# Side-chain preferences at an antibody interface with FliE

The target is FliE, a flagellar hook-basal body complex protein from Desulfurobacteriaceae. Its binding site is a helical surface where leucines and phenylalanines lie among charged and polar residues. The binder is an antibody Fv.

Target sequence: MKVEFNSSFNLLPLSREKKQESSGFEELLTNFIASVNADQLKAREVEKALSRGEVKNLEEAVLTIEKADLSLRLLVELRNKALESYQEIMRMQV

Starting design: VH: QVQLQQSGPRLVRPSQTLSLTCAISGDSVSSRSSFWSWIRQSPSRGLEWLGRTGPKGLRSNDYAVSVKSRITVNPDTSRNQFTLQLNSVTPEDTALYYCARSPFDPSEFQFDYWGQGTLVTVSS VL: QSALTQPASVSGSPGQSITISCTGTSSDVGSLAFVSWYQQHPDKAPKVLLYDVSKRPSGVSSRFSGSKSGNTASLTISGLQAEDQADYHCSSILSFSNVVFGGGTKLTVL

Here is the predicted structure of the unmutated complex.
Amino acid sequence: MKVEFNSSFNLLPLSREKKQESSGFEELLTNFIASVNADQLKAREVEKALSRGEVKNLEEAVLTIEKADLSLRLLVELRNKALESYQEIMRMQV
Amino acid sequence: QVQLQQSGPRLVRPSQTLSLTCAISGDSVSSRSSFWSWIRQSPSRGLEWLGRTGPKGLRSNDYAVSVKSRITVNPDTSRNQFTLQLNSVTPEDTALYYCARSPFDPSEFQFDYWGQGTLVTVSS
Amino acid sequence: QSALTQPASVSGSPGQSITISCTGTSSDVGSLAFVSWYQQHPDKAPKVLLYDVSKRPSGVSSRFSGSKSGNTASLTISGLQAEDQADYHCSSILSFSNVVFGGGTKLTVL
């Protein structure tokens, strides 16, 4: 068990109030993942509508699909950055 | 509200290191929601993004391929600033250098705040 | 050099509408999913006009509008005014290590 700051991250409400930096990054990452999932679901709905000939604005539909593709690629990049950071931290713990 | 104030030398000799500083007020360089970028502008190339330091919690920066081997962007939390170091400069690095902020979320992507610009000349 | 192509210059008379294009130059950089636009007056830093293709930040006139068709994003300025005379830049994020700008367009108000 580390000092008081280790126990503060186990009590989520206290860590949010005391220090935003690390918990804020977890929220930012969680919100980004949620945004990517929403974009993917929206793109799937648009693709189904395209296959049925039910799209009113083709340019907007294409943009929706393009946004979903790019946001997913950016999420993969972010995941890789987080894995590198995690691996570096675990190497320091010997 | 947010303001970016640049400083640094305006004349650098070839082969030396260009070093610029961007001081931040109204926000934090360690913000979890922002990227802090360097962008330069020249008549021949227009605006060119060079690199950024990321939100706190990520330990890797992002650099444009064209300068990746020569560039370092460092945050300084104690002074609430970030720096550009560009090694081995040539006259082609002569440009107007800006620092800028952008949101982390790509759906909000924009450079919403800019420094005042620093014209750096690389010449013998 | 630029992955996004803009016309070098455009001109218009007061009260007219003008459009500035921004076109991706290849399939690997041709997606304009997250496009932003900047106005730059002489000796000033750029100022964001639009992001996410067509969204206006607070304080930006509704005379500025944006759209995208295929591999081309467009900035439209309606009711052209003398103070609109400036350089205009488009930008897109392609990856965290790849942010691109167009070559810029000089707008002259006649």

All structures and binding effects described here, however plausible, are computed rather than measured. Numbering is sequential along each chain; binder residues are marked VH or VL, and unmarked residues belong to FliE. Each step is compared with the parent sequence, the best design up to that point.

## 1. VH R32F and S60E

VH Arg32, in CDR-H1, lies against Glu21, Gly24 and Phe25 and hydrogen-bonds to the Gln20 backbone; VH Ser60, in CDR-H2, hydrogen-bonds to Lys81. Bearing the R32F and S60E substitutions, the binder is predicted to bind more strongly, and both are carried forward.

VH Phe32 keeps the packing, both hydrogen bonds disappear, and VH Glu60 sits near the like-charged Glu84. A nonpolar ring may suit the surface around Phe25, although neither substitution is tested alone.

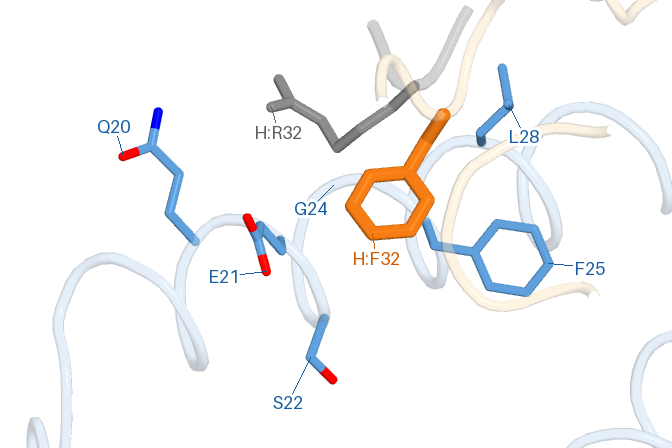
VH R32F near Glu21, Gly24 and Phe25, with the old side chain gray, the new one orange and target residues blue. The close-ups each come from a single predicted structure, whose polar contacts are dashed; a bond that most other predictions lack is treated as absent in the text.

## 2. VH L58Q and E60Y

In CDR-H2, VH Leu58 rests on Lys81 and Ala82, while VH Glu60 neighbors Glu84. The L58Q/E60Y variant probably binds far less strongly. It cannot be placed reliably on FliE, so a loss of nonpolar packing by the leucine is only a possible cause.

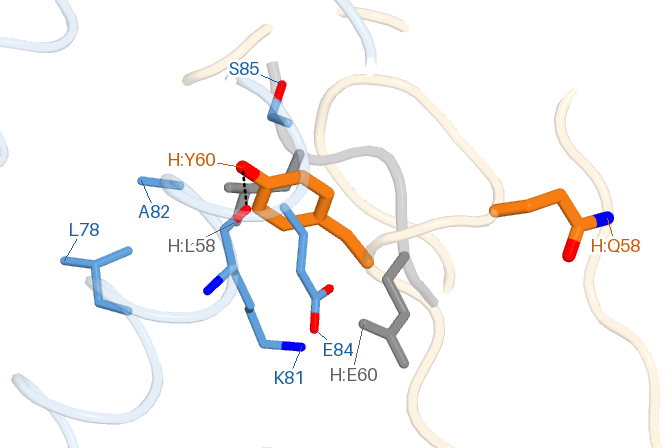
VH L58Q and E60Y near Lys81, Ala82 and Glu84.

## 3. VH R59Q and VL V29L

VH Arg59 contacts Ser85 and Glu88, its backbone hydrogen-bonding to the former; VL Val29, in CDR-L1, makes no persistent contact. This variant is predicted to be a much weaker binder than the parent sequence. No dependable complex emerges to show whether the substitutions disturb contacts or loop shape.

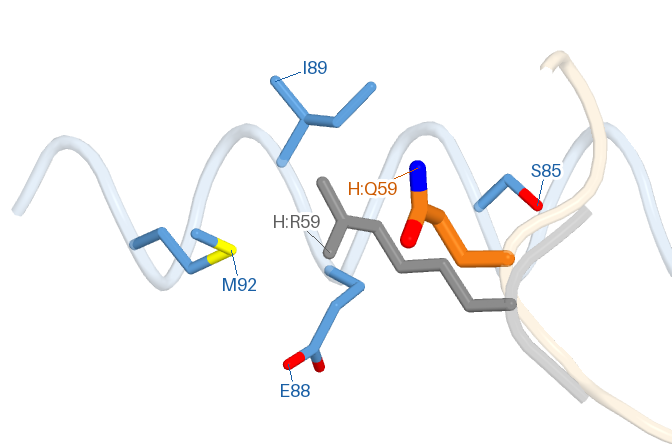
VH R59Q near Ser85, Glu88 and Ile89.

## 4. VH G57Y and S107H

Neither VH Gly57 in CDR-H2 nor VH Ser107 in CDR-H3 consistently touches FliE. Together, G57Y and S107H improve predicted binding, and both enter the parent sequence.

VH Tyr57 lies against Glu21, Ser22 and Phe25, hydrogen-bonding to Glu21, the Ser22 backbone and, through its own backbone, Ser85. VH His107 meets Phe32 and Ser35 and hydrogen-bonds to Asp39. Reaching additional surface presumably outweighs the packing lost by VH Arg59 and VH Phe104.

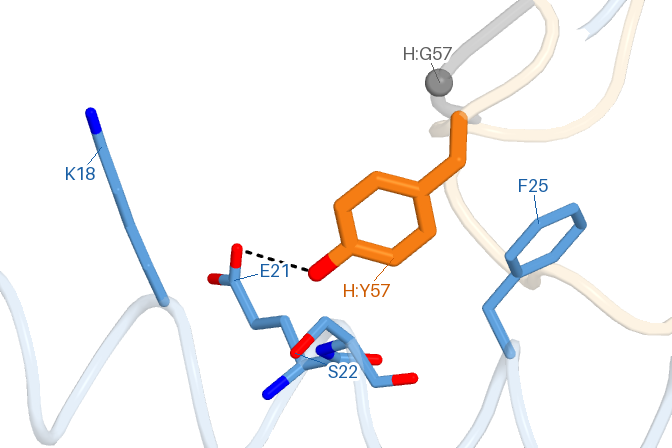
VH G57Y near Glu21, Ser22 and Phe25.

## 5. VH Y57V and D105G, VL S97N

VH Tyr57 holds the contacts just described, whereas VH Asp105 only grazes Phe32 and Ser35, and VL Ser97, in CDR-L3, grazes Glu77. In this variant, the modelled interaction is greatly weakened. No reliable binding geometry remains; glycine might loosen CDR-H3, or branched valine might strain CDR-H2.

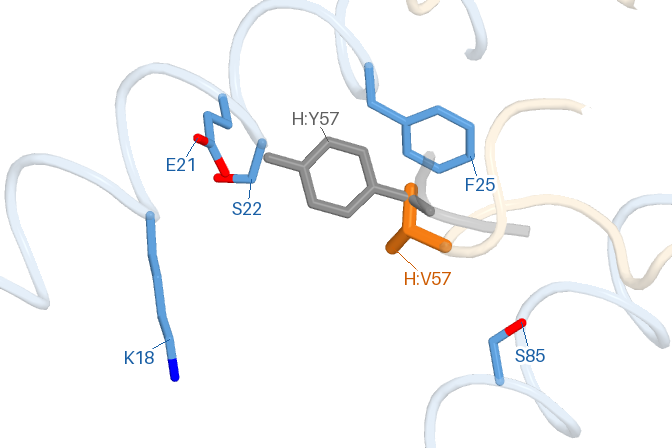
VH Y57V, superposed on the parent pose, near Glu21, Phe25 and Ser85.

## 6. VH E60I and F104S, VL D52E

VH Glu60 neighbors Glu84, VH Phe104 in CDR-H3 nestles against Phe25, Leu28 and Leu78, and VL Asp52 in CDR-L2 forms a salt bridge with Lys67. Bearing these substitutions, the binder is expected to bind less strongly.

VL Glu52 keeps the bridge and VH Ile60 meets Lys81, but VH Ser104 scarcely reaches Leu28, and VH Tyr57 and VH Leu58 lose some packing. Removing the ring from a hydrophobic patch is the likeliest cost.

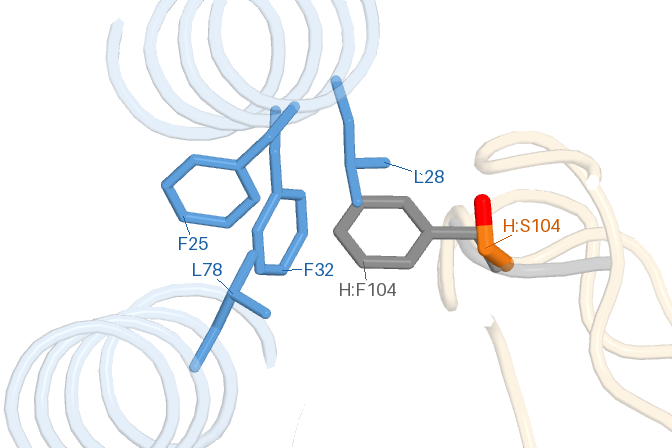
VH F104S near Phe25, Leu28 and Leu78.

## 7. VH F104K and H107V, VL S95K

VH Phe104 occupies that hydrophobic patch, VH His107 bonds to Asp39, and VL Ser95 brushes Leu74 and Glu77. The variant probably binds far less strongly. Its position on FliE is uncertain, but lysine would bring charge into nonpolar surroundings, and a valine side chain cannot hydrogen-bond to Asp39.

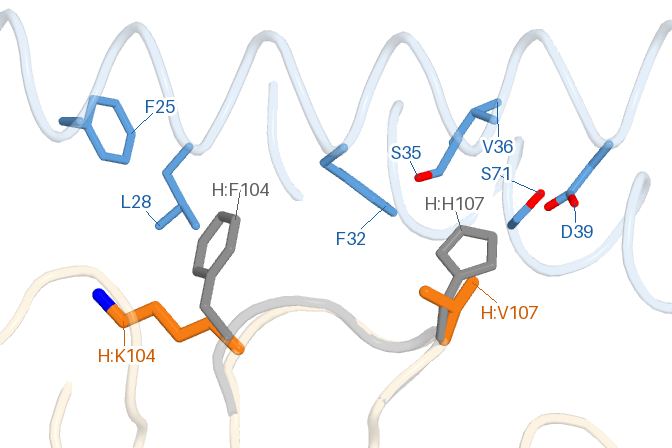
VH F104K and H107V, superposed on the parent pose, near Leu28, Phe32 and Asp39.

## 8. VH Y57Q and H107K

VH Tyr57 spans Glu21, Ser22 and Phe25, while VH His107 engages Phe32, Ser35 and Asp39. The Y57Q/H107K variant is little different from the parent sequence in predicted binding and is not retained.

VH Gln57 keeps only the Phe25 contact. VH Lys107 forms a salt bridge with Asp39, hydrogen-bonds to Ser35 and touches Phe32 and Ser71. These gains may offset the losses, or the tyrosine may contribute little.

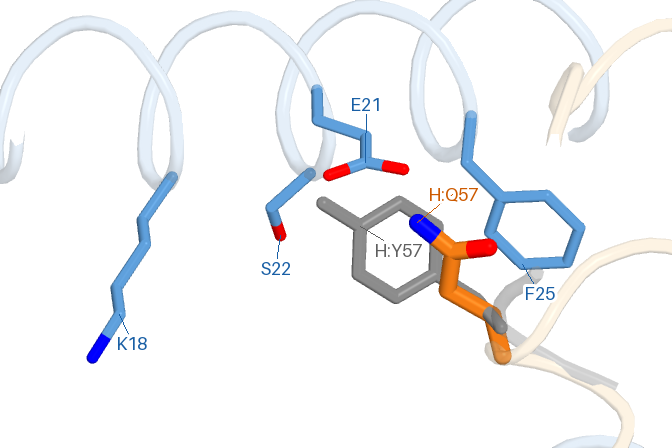
VH Y57Q near Glu21, Ser22 and Phe25.

## 9. VH R59S, VL A33N and F96L

The VH Arg59 backbone bonds to Ser85, VL Ala33 in CDR-L1 touches Glu66 and Lys67, and VL Phe96 in CDR-L3 covers Leu74, Glu77, Leu78 and Lys81. The three substitutions sharply weaken computed binding.

VL Leu96 preserves the ring's contacts, but VH Ser59 only skims Ser85 and VL Asn33 shifts to Lys67 and Leu70. VL Lys68 loses its salt bridge with Glu66, VL Val53 leaves Leu63, and VH Tyr57 loses its bond to Ser85. This pattern suggests poorer seating of both chains.

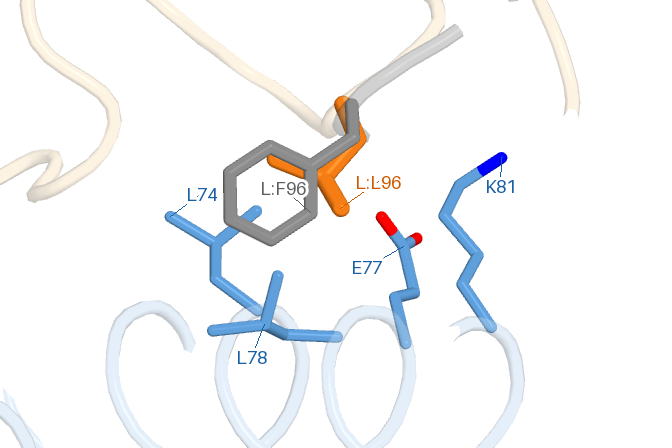
VL F96L near Leu74, Glu77, Leu78 and Lys81.

## 10. VH F104W and VL F34I

VH Phe104 contacts Phe25, Leu28 and Leu78; VL Phe34, in CDR-L1, lies along Lys67, Leu70, Ser71 and Leu74. In this variant, the predicted interaction is weakened.

VH Trp104 exchanges Phe25 for Leu29 and Phe32, while VL Ile34 reaches only Leu70. Reduced coverage by VL may be responsible, although the bulk of tryptophan could also contribute.

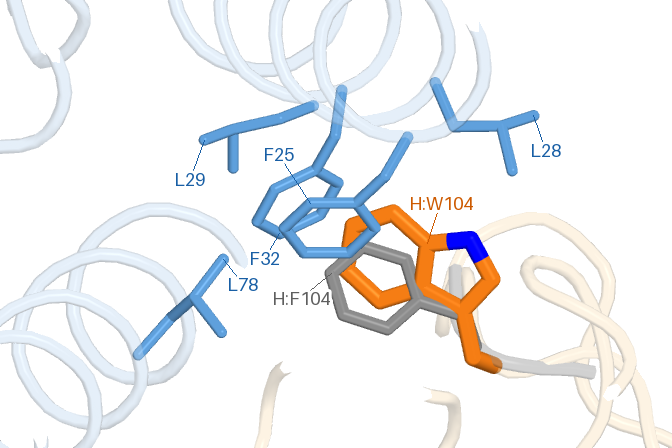
VH F104W near Phe25, Leu28, Leu29 and Phe32.

## 11. VH R59F, VL F34Y and I93V

VH Arg59 makes its backbone bond to Ser85, VL Phe34 follows the helix from Lys67 to Leu74, and VL Ile93 lightly touches Leu70. Bearing these substitutions, the binder is predicted to bind less strongly.

VH Phe59 lies on Leu78 and Lys81 instead, and VH Tyr57 loses packing and its own Ser85 bond, suggesting a displaced CDR-H2. VL Tyr34 contacts Lys67 and Leu70 and bonds to the Lys67 backbone, while VL Val93 remains marginal.

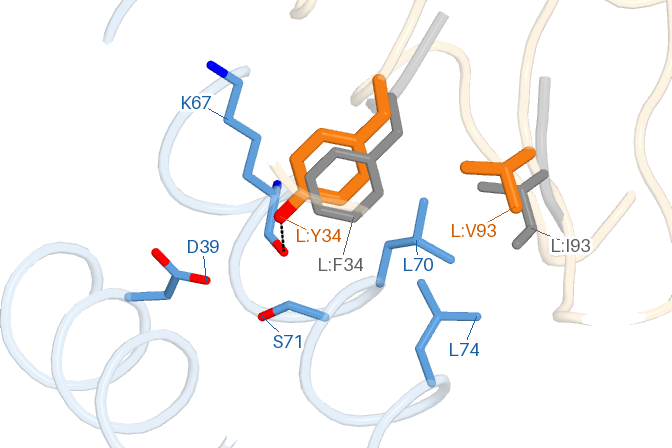
VL F34Y and I93V near Lys67, Leu70 and Leu74.

## 12. VH F32P, VL G30P and F34Y

VH Phe32 rests on Gly24, Phe25 and Leu28, VL Gly30 skims Glu66 and Leu70, and VL Phe34 spans Lys67 to Leu74. The variant probably binds about as strongly, and the parent sequence stands.

VH Pro32 keeps the same partners, implying that nonpolar contact there need not be aromatic. VL Pro30 makes no lasting contact, and VL Tyr34 retains Lys67 and Leu70, so the added hydroxyl appears tolerable.

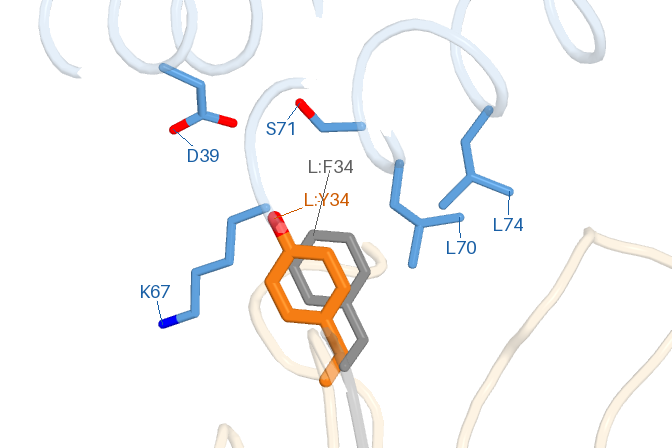
VL F34Y near Lys67, Leu70, Ser71 and Leu74.

## 13. VH Y57G and E60G

VH Tyr57 engages Glu21, Ser22, Phe25 and Ser85, and VH Glu60 lies close to Glu84. The Y57G/E60G variant is comparable to the parent sequence in computed binding and is not adopted.

VH Gly57 hardly reaches Phe25, but the VH Gly60 backbone bonds to Lys81 and VH Arg59 regains packing against Ser85. Relief of charge repulsion may compensate for the missing ring, or the tyrosine may matter less than its contacts suggest.

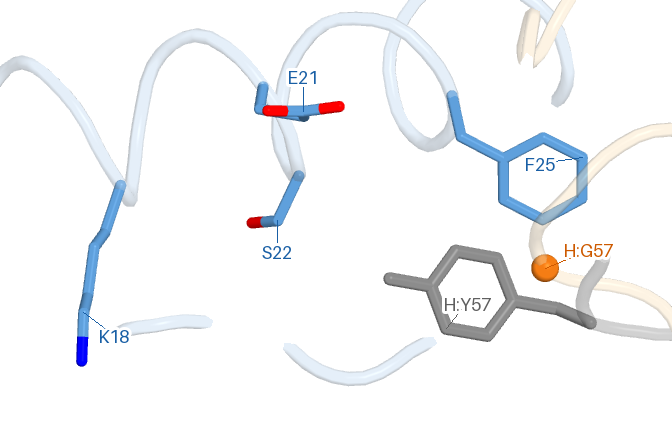
VH Y57G near Glu21, Ser22 and Phe25.

## 14. VL D52W and F96I

VL Asp52 pairs with Lys67, and VL Phe96 covers Leu74, Glu77, Leu78 and Lys81. Together, D52W and F96I greatly weaken predicted binding.

VL Trp52 touches Lys67 and bonds to it through the backbone, but the salt bridge is gone. VL Ile96 no longer reaches Leu74, and VH Phe32 and VH His107 also lose packing. Lost charge pairing and thinner hydrophobic contact could both contribute.

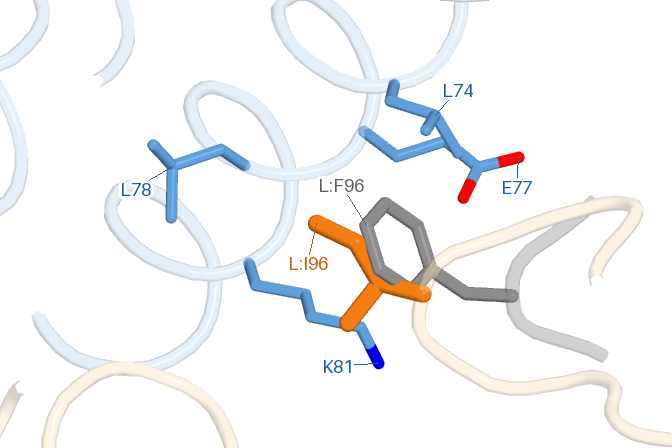
VL F96I near Leu74, Glu77, Leu78 and Lys81.

## 15. VH E60S and D105Q, VL V99W

VH Glu60 neighbors Glu84, VH Asp105 grazes Phe32 and Ser35, and VL Val99, in CDR-L3, has no stable target contact. In this variant, the modelled interaction is strengthened, and all three substitutions are kept.

VH Ser60, the starting residue, restores the Lys81 hydrogen bond and removes the like-charge pairing. VH Gln105 meets Asn31, while VL Trp99 still lacks a consistent partner. Packing shifts along CDR-H3, with VH Pro106 reaching Ser35 and VH Phe109 taking over Leu74. Removing the two acidic side chains plausibly helps, but their contributions are unresolved.

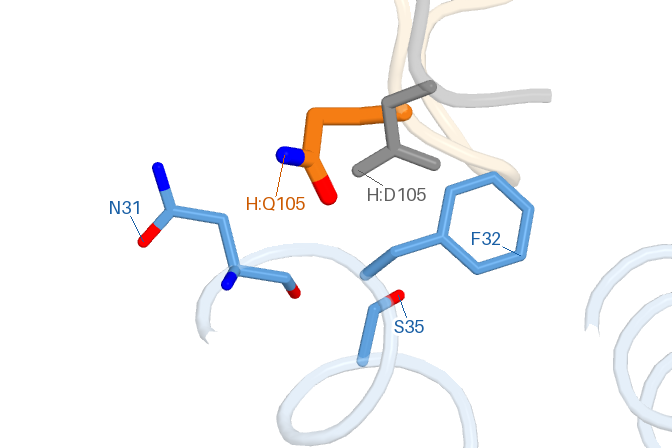
VH D105Q near Asn31, Phe32 and Ser35.

## What the predictions favor

The best design overall comes from step 15 and differs from the start by VH R32F, G57Y, D105Q and S107H and VL V99W. It is predicted to bind far more strongly than the start, with moderate confidence in the modelled interface.

Final design: VH: QVQLQQSGPRLVRPSQTLSLTCAISGDSVSSFSSFWSWIRQSPSRGLEWLGRTGPKYLRSNDYAVSVKSRITVNPDTSRNQFTLQLNSVTPEDTALYYCARSPFQPHEFQFDYWGQGTLVTVSS VL: QSALTQPASVSGSPGQSITISCTGTSSDVGSLAFVSWYQQHPDKAPKVLLYDVSKRPSGVSSRFSGSKSGNTASLTISGLQAEDQADYHCSSILSFSNWVFGGGTKLTVL

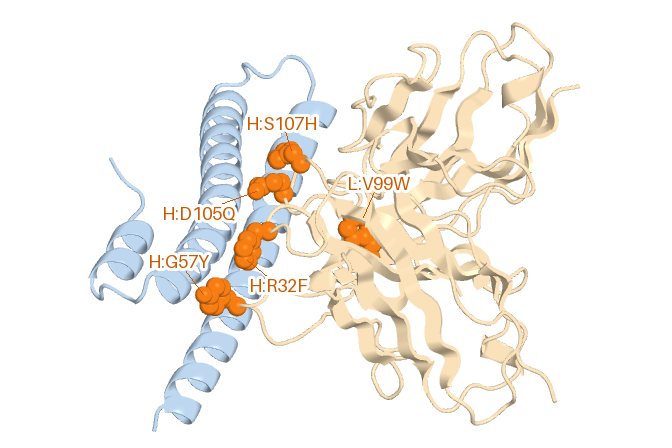
The final complex, with FliE pale blue, the binder pale orange and side chains that differ from the start as orange spheres.

Because every step combines substitutions, preferences at single positions are inferences. The predictions favor a hydrophobic center: VH Phe104 against Leu28, Phe32 and Leu78, supported by VH Leu58, VL Phe96 and an aromatic ring at VL position 34. Around it, they favor an acid at VL position 52 for Lys67, a hydrogen-bond donor or cation at VH position 107 for Asp39, and retention of VH Arg59 beside Ser85. A nonpolar residue appears to suit VH position 32, a small neutral one VH position 60, and glutamine VH position 105. VH Tyr57 contacts FliE extensively but is replaceable in some combinations.

The predictions disfavor combinations that put polar or charged side chains into the hydrophobic center, exchange the VL aromatic rings for aliphatic groups, replace VH Arg59, or give up the salt bridges to Glu66 and Lys67.